# Nanobody substitutions against the MunI regulatory protein

The target was the bacterial MunI regulatory protein.

Target sequence: MPKASVKTIFGTALRSLREERGYSQEHLAERAGLHRNYVGGVERGERNIALENIVKLAQALSVRAKDLFDALP

Starting nanobody (VHH), numbered sequentially along the chain: EVQLVESGGGLVQAGGSLRLFCAASGFTGRFVWTAWLRQAPGKRREWVAMITRRGEILYADSVKDRFTISRDNAKNTVSLQMNSLKPEDTAIYFCAALVFNRVNPPGTRFHWGQGTQVTVSS

Folding the sequences together gives this model.
């Protein structure tokens, strides 16, 4: 089983929410004004996500930023 | 109003087992993801385990192979089976979840419960 890190926890939570909305990574990226590779990298725990991009993703997913941010320990 | 309620905590001797449950009430919807966190006296809250809607599971290294998170969709519950307990597992355990609610009010919100005490004695 993979080791949990802040990036992996956030990315796993983000992926679950995106899938709940029925969005592809590409569609979420379009809605958030981000590149699809960026969204994919965040979900896989490969990228540090910038604060501004947390806000963009929250808006695209119709949640408050705190609903994404509070997933972190 | 969505409420998460933990149960199953208690006092157990080292090497023993406990099963925690997290039940959601006050909503018509589903978990987007659910997690367990814990906080020992004098320490920061730490992440323990997560399960997503699709069934992806993550564990903290300190509990890997001893704890098992699982979900019962019919009952809207998530559980944490804790085996081979050690005194350092002593903590208040919290259920946390991102919950999709269809009504009253509709939306997707992060929630967590009040916690349940687990005490592991030697």
């Amino acid at each position: 089983m993979p080791k949990a890190s802040v990036k992996t926890i956030f990315g796993t939570a983000l992926r679950s929410l995106r899938e709940e909305r029925g969005y592809s990574q590409e569609h979420l990226a379009e809605r958030a004004g981000l590149h699809r590779n960026y969204v994919g990298g965040v979900e896989r725990g490969e990228r540090n996500i910038a604060l501004e991009n947390i806000v963009k993703l929250a808006q695209a997913l119709s949640v408050r930023a705190k609903d994404l941010f509070d997933a972190l320990p | 109003e969505v409420q998460l309620v933990e149960s199953g905590g208690g006092l157990v001797q080292a090497g023993g087992s406990l099963r925690l449950f997290c039940a959601a009430s006050g909503f018509t919807g589903r978990f987007v993801w659910t997690a367990w966190l814990r906080q020992a006296p004098g320490k920061r809250r730490e992440w323990v385990a997560m399960i997503t809607r699709r069934g992806e599971i993550l564990y903290a290294d300190s509990v890997k192979d001893r704890f098992t998170i699982s979900r019962d969709n019919a009952k809207n519950t998530v559980s944490l089976q804790m085996n081979s307990l050690k005194p350092e597992d002593t903590a208040i355990y919290f259920c946390a979840a991102l919950v999709f609610n269809r009504v009253n009010p509709p939306g997707t919100r992060f929630h967590w419960g009040q916690g349940t005490q687990v005490t592991v004695s030697s």

All structures and effects on binding below were computed, so they are best read as plausible guesses rather than measurements.

## Step 1: V32->A + F100->Y

Binder V32, in CDR1, rested against target S16, L17 and E20, with a backbone hydrogen bond to S16. F100, in CDR3, grazed target E20 and R21. Against the starting design, the variant ranked far lower for predicted binding and was dropped.

It could not be placed reliably on the target. Alanine may have been too small for the space valine filled, but the two substitutions were not separated.

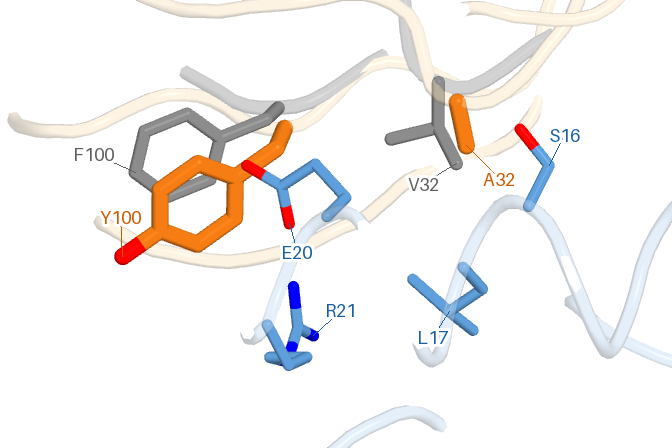
V32->A + F100->Y, with old side chains in gray, new ones in orange, and target S16, L17, E20 and R21 in blue. Here and below, any dashes link polar atoms that lie close in one sampled model; the text counts only contacts that most of the models share.

## Step 2: E56->R + V99->I

Binder E56, in CDR2, formed a salt bridge with target R15, while V99, in CDR3, had no lasting contact. The variant was predicted to bind about as tightly as the starting design and was not kept.

R56 lay against the like-charged target R15 but bridged to target E19, so repulsion and attraction may have cancelled. I99 stayed out of the interface.

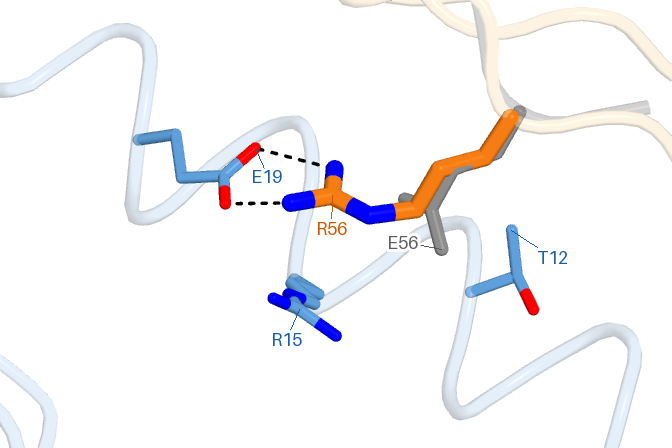
E56->R beside target T12, R15 and E19.

## Step 3: V32->S + W33->Y

Both substitutions fell in CDR1, where V32 touched target S16, L17 and E20, and W33 covered target A13 and A71. Predicted binding deteriorated sharply, and the starting design stayed.

S32 hydrogen-bonded to target E20 but left S16 and L17. Y33 touched target T12, A13, S16 and A71. A polar contact may have been poor compensation for valine's nonpolar packing, although this step alone could not assign the loss.

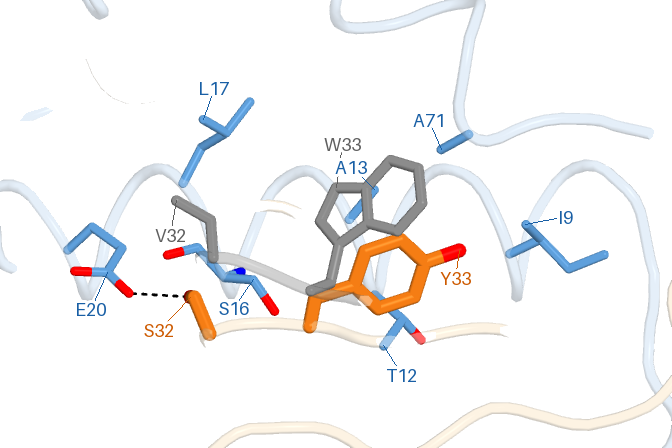
V32->S + W33->Y with target I9, T12, A13, S16, L17, E20 and A71.

## Step 4: W33->M

Here the binder ring spanning target A13 and A71 was replaced on its own. With W33->M, computed binding came out much weaker than for the starting design, and the substitution was discarded.

M33 reached only target A13, and binder V32 lost its backbone hydrogen bond to target S16. A flexible chain probably could neither span both alanines nor support the loop as an aromatic ring did.

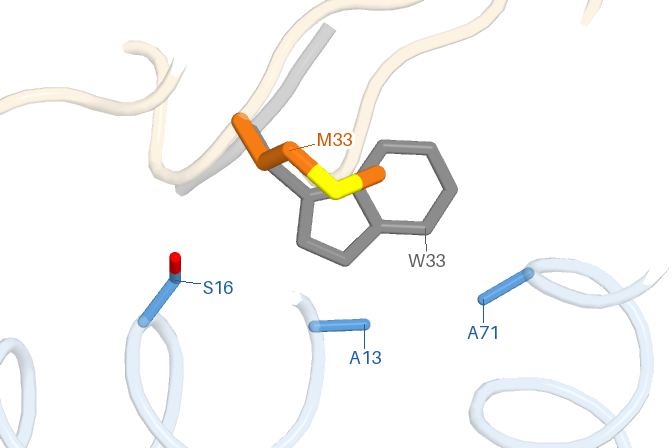
W33->M near target A13, S16 and A71.

## Step 5: V32->L

This substitution added one carbon to the binder side chain facing target S16, L17 and E20. Benchmarked against the starting design, the variant ranked lower for predicted binding and was set aside.

L32 kept the backbone hydrogen bond but packed only against target E20, and neighbouring binder W33 traded target A71 for I9 and T12. Since leucine is also hydrophobic, the site apparently depended on valine's size and shape.

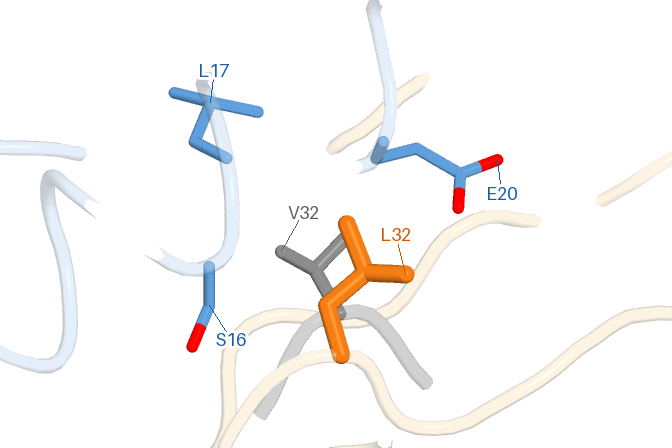
V32->L with target S16, L17 and E20.

## Step 6: R54->K + R109->L

Binder R54, in CDR2, bridged to target E19 close to target R15. R109, in CDR3, lay against target R64 despite their shared charge. The variant was predicted to bind far less tightly than the starting design and was dropped.

K54 preserved the salt bridge, whereas L109 made no steady contact. Nearby, binder T108 lost its hydrogen bond to target R21, and binder L98 left target L17. This suggested a disturbed CDR3, though neither substitution was tested alone.

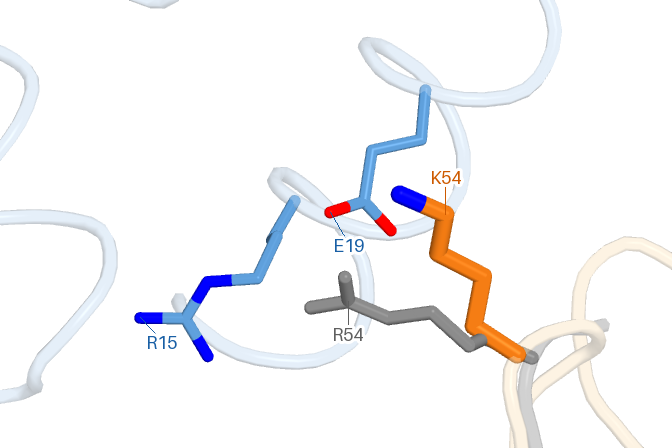
R54->K beside target R15 and E19.

## Step 7: W33->Y + Y59->I

Binder W33 covered target A13 and A71, and Y59, in CDR2, touched target M1. Predicted binding improved over the starting design, and this variant became the best design so far.

Y33 retained both alanine contacts and added target S16, while I59 only brushed target A4. In CDR3, R109 gained a salt bridge to target D67, and F110 reached target A71. The smaller ring may have let the binder settle more closely, but the credit could not be divided. Tyrosine's acceptance here also pointed to serine as the problem in step 3.

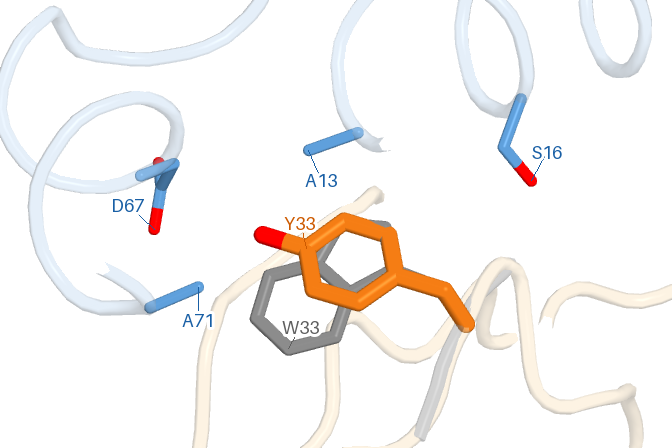
W33->Y among target A13, S16, D67 and A71.

## Step 8: V32->R + R109->Q

Binder V32 still faced target S16, L17 and E20, and R109 now engaged target R64 and D67. With this pair, modelled binding came out far weaker than for the best design so far, and neither substitution was kept.

No dependable bound arrangement emerged. Arginine was plausibly too large and polar for valine's site, and glutamine removed the charge that had paired with target D67.

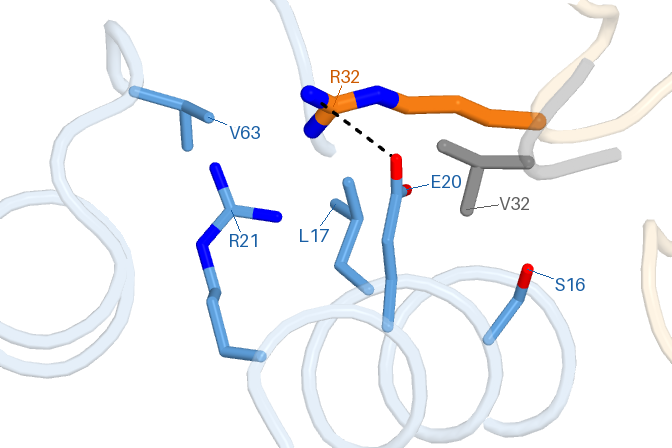
V32->R with target S16, L17, E20, R21 and V63.

## Step 9: L58->D + F100->N

Binder L58, in CDR2, lay across target P2, T8, I9 and T12, while F100 skimmed target E20 and R21. The variant ranked far below the best design so far for predicted binding and was discarded.

Its position on the target was too uncertain to read contacts from. Burying a carboxylate against target I9 would probably be costly, although asparagine at binder position 100 may also have contributed.

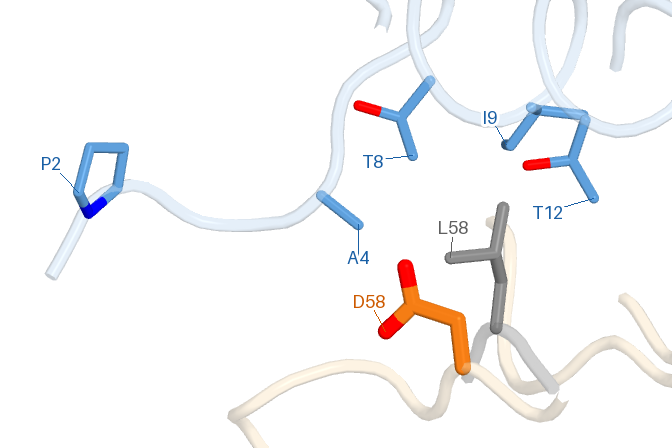
L58->D near target P2, A4, T8, I9 and T12.

## Step 10: V32->S + Y33->W

Binder V32 packed against target S16, L17 and E20, and Y33, here returned to tryptophan, touched target A13, S16 and A71. The variant was expected to bind much less tightly than the best design so far and was not retained.

S32 hydrogen-bonded to target S16 and E20 but lost valine's packing. W33 spread onto target I9 and T12, which binder L58 no longer touched. Serine had now accompanied a large loss beside either ring, suggesting that hydrogen bonds could not replace valine's fit.

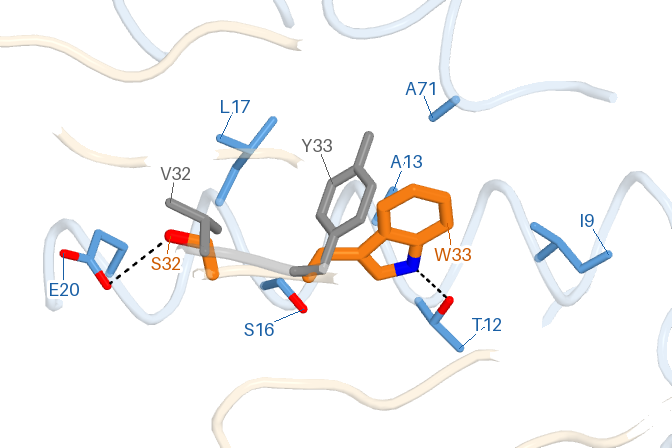
V32->S + Y33->W with target I9, T12, A13, S16, L17, E20 and A71.

## Step 11: F100->V + F110->V

In CDR3, F100 made only glancing contact with target E20 and R21. F110 rested on target D67, D70 and A71, with a backbone hydrogen bond to D67. Predicted binding improved, making this variant the best design so far.

V100 packed against target E20, and V110 kept the hydrogen bond and the contacts with target D67 and D70. Binder Y33 and framework W47 both reached target L72, although binder R109 lost its salt bridge. Compact nonpolar side chains may have allowed a closer fit, with either substitution or both responsible.

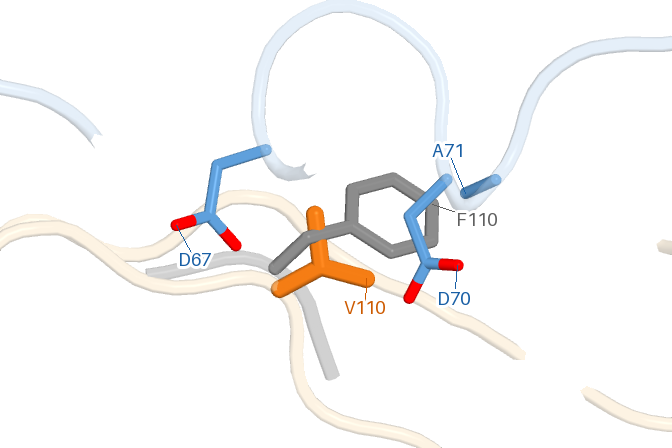
F110->V beside target D67, D70 and A71.

## Step 12: T52->N + I57->W

In CDR2, T52 touched target S16, and I57 hardly reached target P2. Computed binding came out about equal to that of the best design so far, which stayed in place.

N52 hydrogen-bonded to target S16, while binder V32 lost its own bond to that residue, perhaps an even trade. W57 found no stable contact for its large ring.

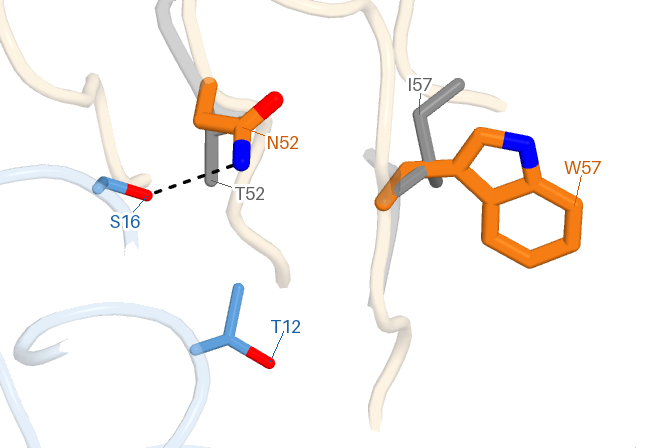
T52->N + I57->W with target T12 and S16.

## Step 13: R54->Y + R109->N

Binder R54 paired with target E19, and binder R109 leaned on target R64. Against the best design so far, the variant ranked far lower for predicted binding and was dropped.

Y54 touched target E19 without a salt bridge, and N109 only grazed target R64 and D67. Binder V32 lost its backbone hydrogen bond, and binder Y33 and W47 left target L72. As in step 6, removing R109 may have loosened the wider interface.

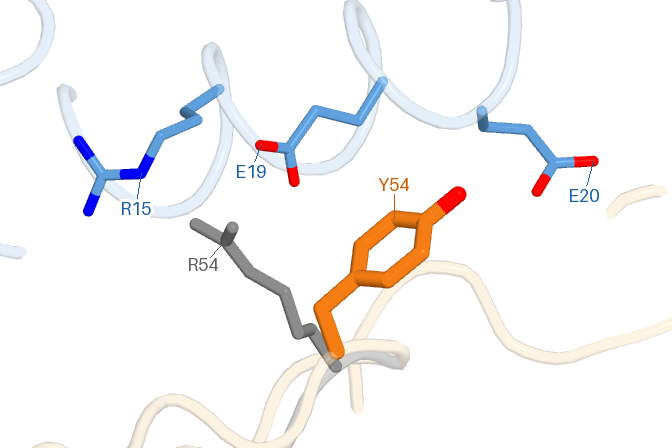
R54->Y near target R15, E19 and E20.

## Step 14: M50->V + R109->I

Binder M50, in CDR2, packed against target I9 and T12, and R109 against target R64. Predicted binding deteriorated greatly relative to the best design so far, and the pair was discarded.

The binder shifted on the target. V50 reached only target I9, I109 had no persistent contact, and binder V32 left target L17 and E20. Losing the reach of either long side chain could have caused the shift.

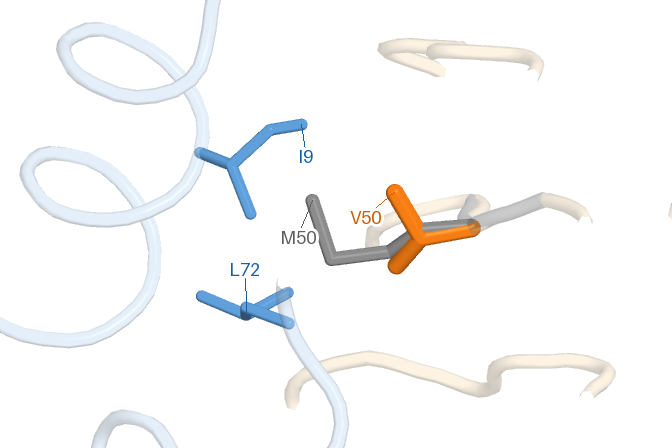
M50->V with target I9 and L72, the old binder overlaid on the new pose.

## Step 15: R54->N + V110->L

Binder R54 formed its salt bridge with target E19, and V110 sat on target D67 and D70. Modelled binding came out level with the best design so far, and neither substitution was carried forward.

N54 hydrogen-bonded to target E19. L110 kept the backbone bond to target D67 and added A71, while binder Y33 lost target A71 and L72. The larger side chain seemed mainly to redistribute packing.

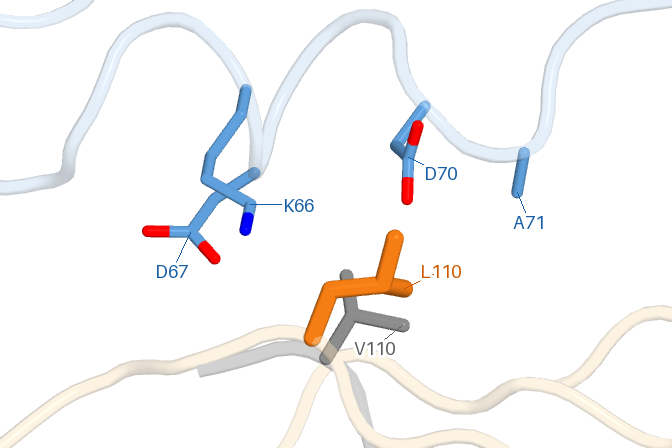
V110->L beside target K66, D67, D70 and A71.

## Step 16: R54->G + E56->R

Binder R54 and E56 formed salt bridges with target E19 and R15, respectively, and E56 also touched target T12. The variant ranked about equally with the best design so far for predicted binding and was not adopted.

G54 had no steady contact, and R56 stayed on target T12, near the like-charged R15. Both bridges thus vanished at little apparent cost, perhaps because water competes well for exposed charges. This made R109 the likelier source of the losses in steps 6 and 13.

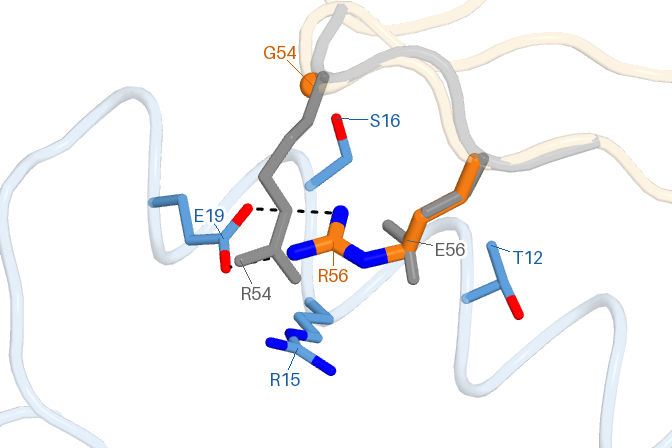
R54->G + E56->R with target T12, R15, S16 and E19.

## Step 17: G107->N

Binder G107, in CDR3, had no lasting contact with the target. The variant was predicted to bind more tightly than the best design so far and was kept.

N107 had no steady contact either, so direct contacts did not explain the gain. Replacing a flexible glycine may have steadied the loop just ahead of binder T108, R109 and V110.

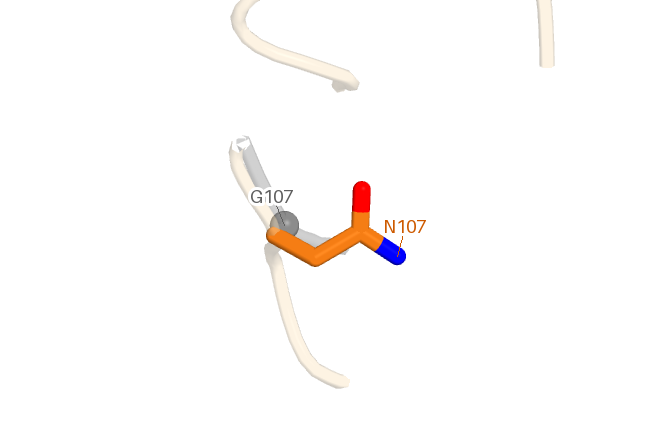
G107->N, with no target residue close enough to be drawn.

## Final design

The best design overall carried W33->Y + Y59->I + F100->V + G107->N + F110->V. Its predicted binding ranked far above the start, and its interface was modelled with confidence.

Final sequence: EVQLVESGGGLVQAGGSLRLFCAASGFTGRFVYTAWLRQAPGKRREWVAMITRRGEILIADSVKDRFTISRDNAKNTVSLQMNSLKPEDTAIYFCAALVVNRVNPPNTRVHWGQGTQVTVSS

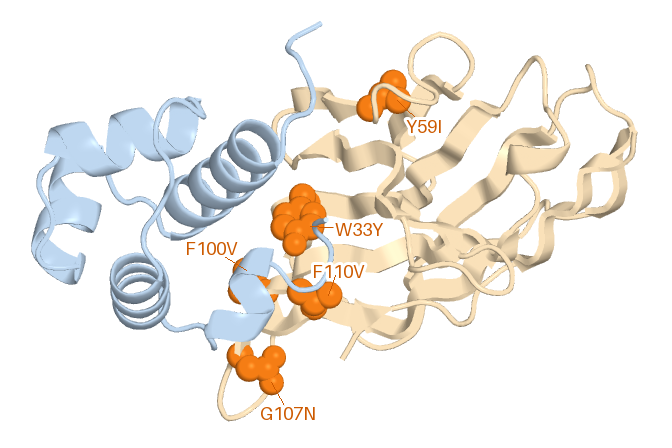
The final complex, with the target in pale blue, the binder in pale orange and side chains that differ from the start as orange spheres.

## What this target wants from a binder

The predictions favored close, largely nonpolar packing along the target helix from T8 to R21 and across target A71 to P73. Binder position 32, facing target S16, L17 and E20, suited valine: every variant with a smaller, larger or polar residue there fared worse, though only leucine was tested alone. Position 33 suited an aromatic ring spanning target A13 and A71, with tyrosine in the best design. Binder W47, M50 and L58 surrounded target I9, and shortening M50 or putting a charge at position 58 accompanied large losses.

In CDR3, the predictions favored valines at 100 and 110, introduced together, and asparagine over glycine at 107. Leucine at 110 also appeared tolerable. Binder T108, the V110 backbone and framework W112 hydrogen-bonded to target R21, D67 and D70, respectively. Binder R109 appeared worth keeping despite nearby target R64, since every replacement, always paired with another substitution, scored far worse. The salt bridges from binder R54 and E56 seemed dispensable, while those from binder R30 and R53 to target E20 went untested.

The predictions argued against replacing binder V32 or R109, removing the ring at position 33, and trading well-fitted nonpolar packing for polar or charged side chains.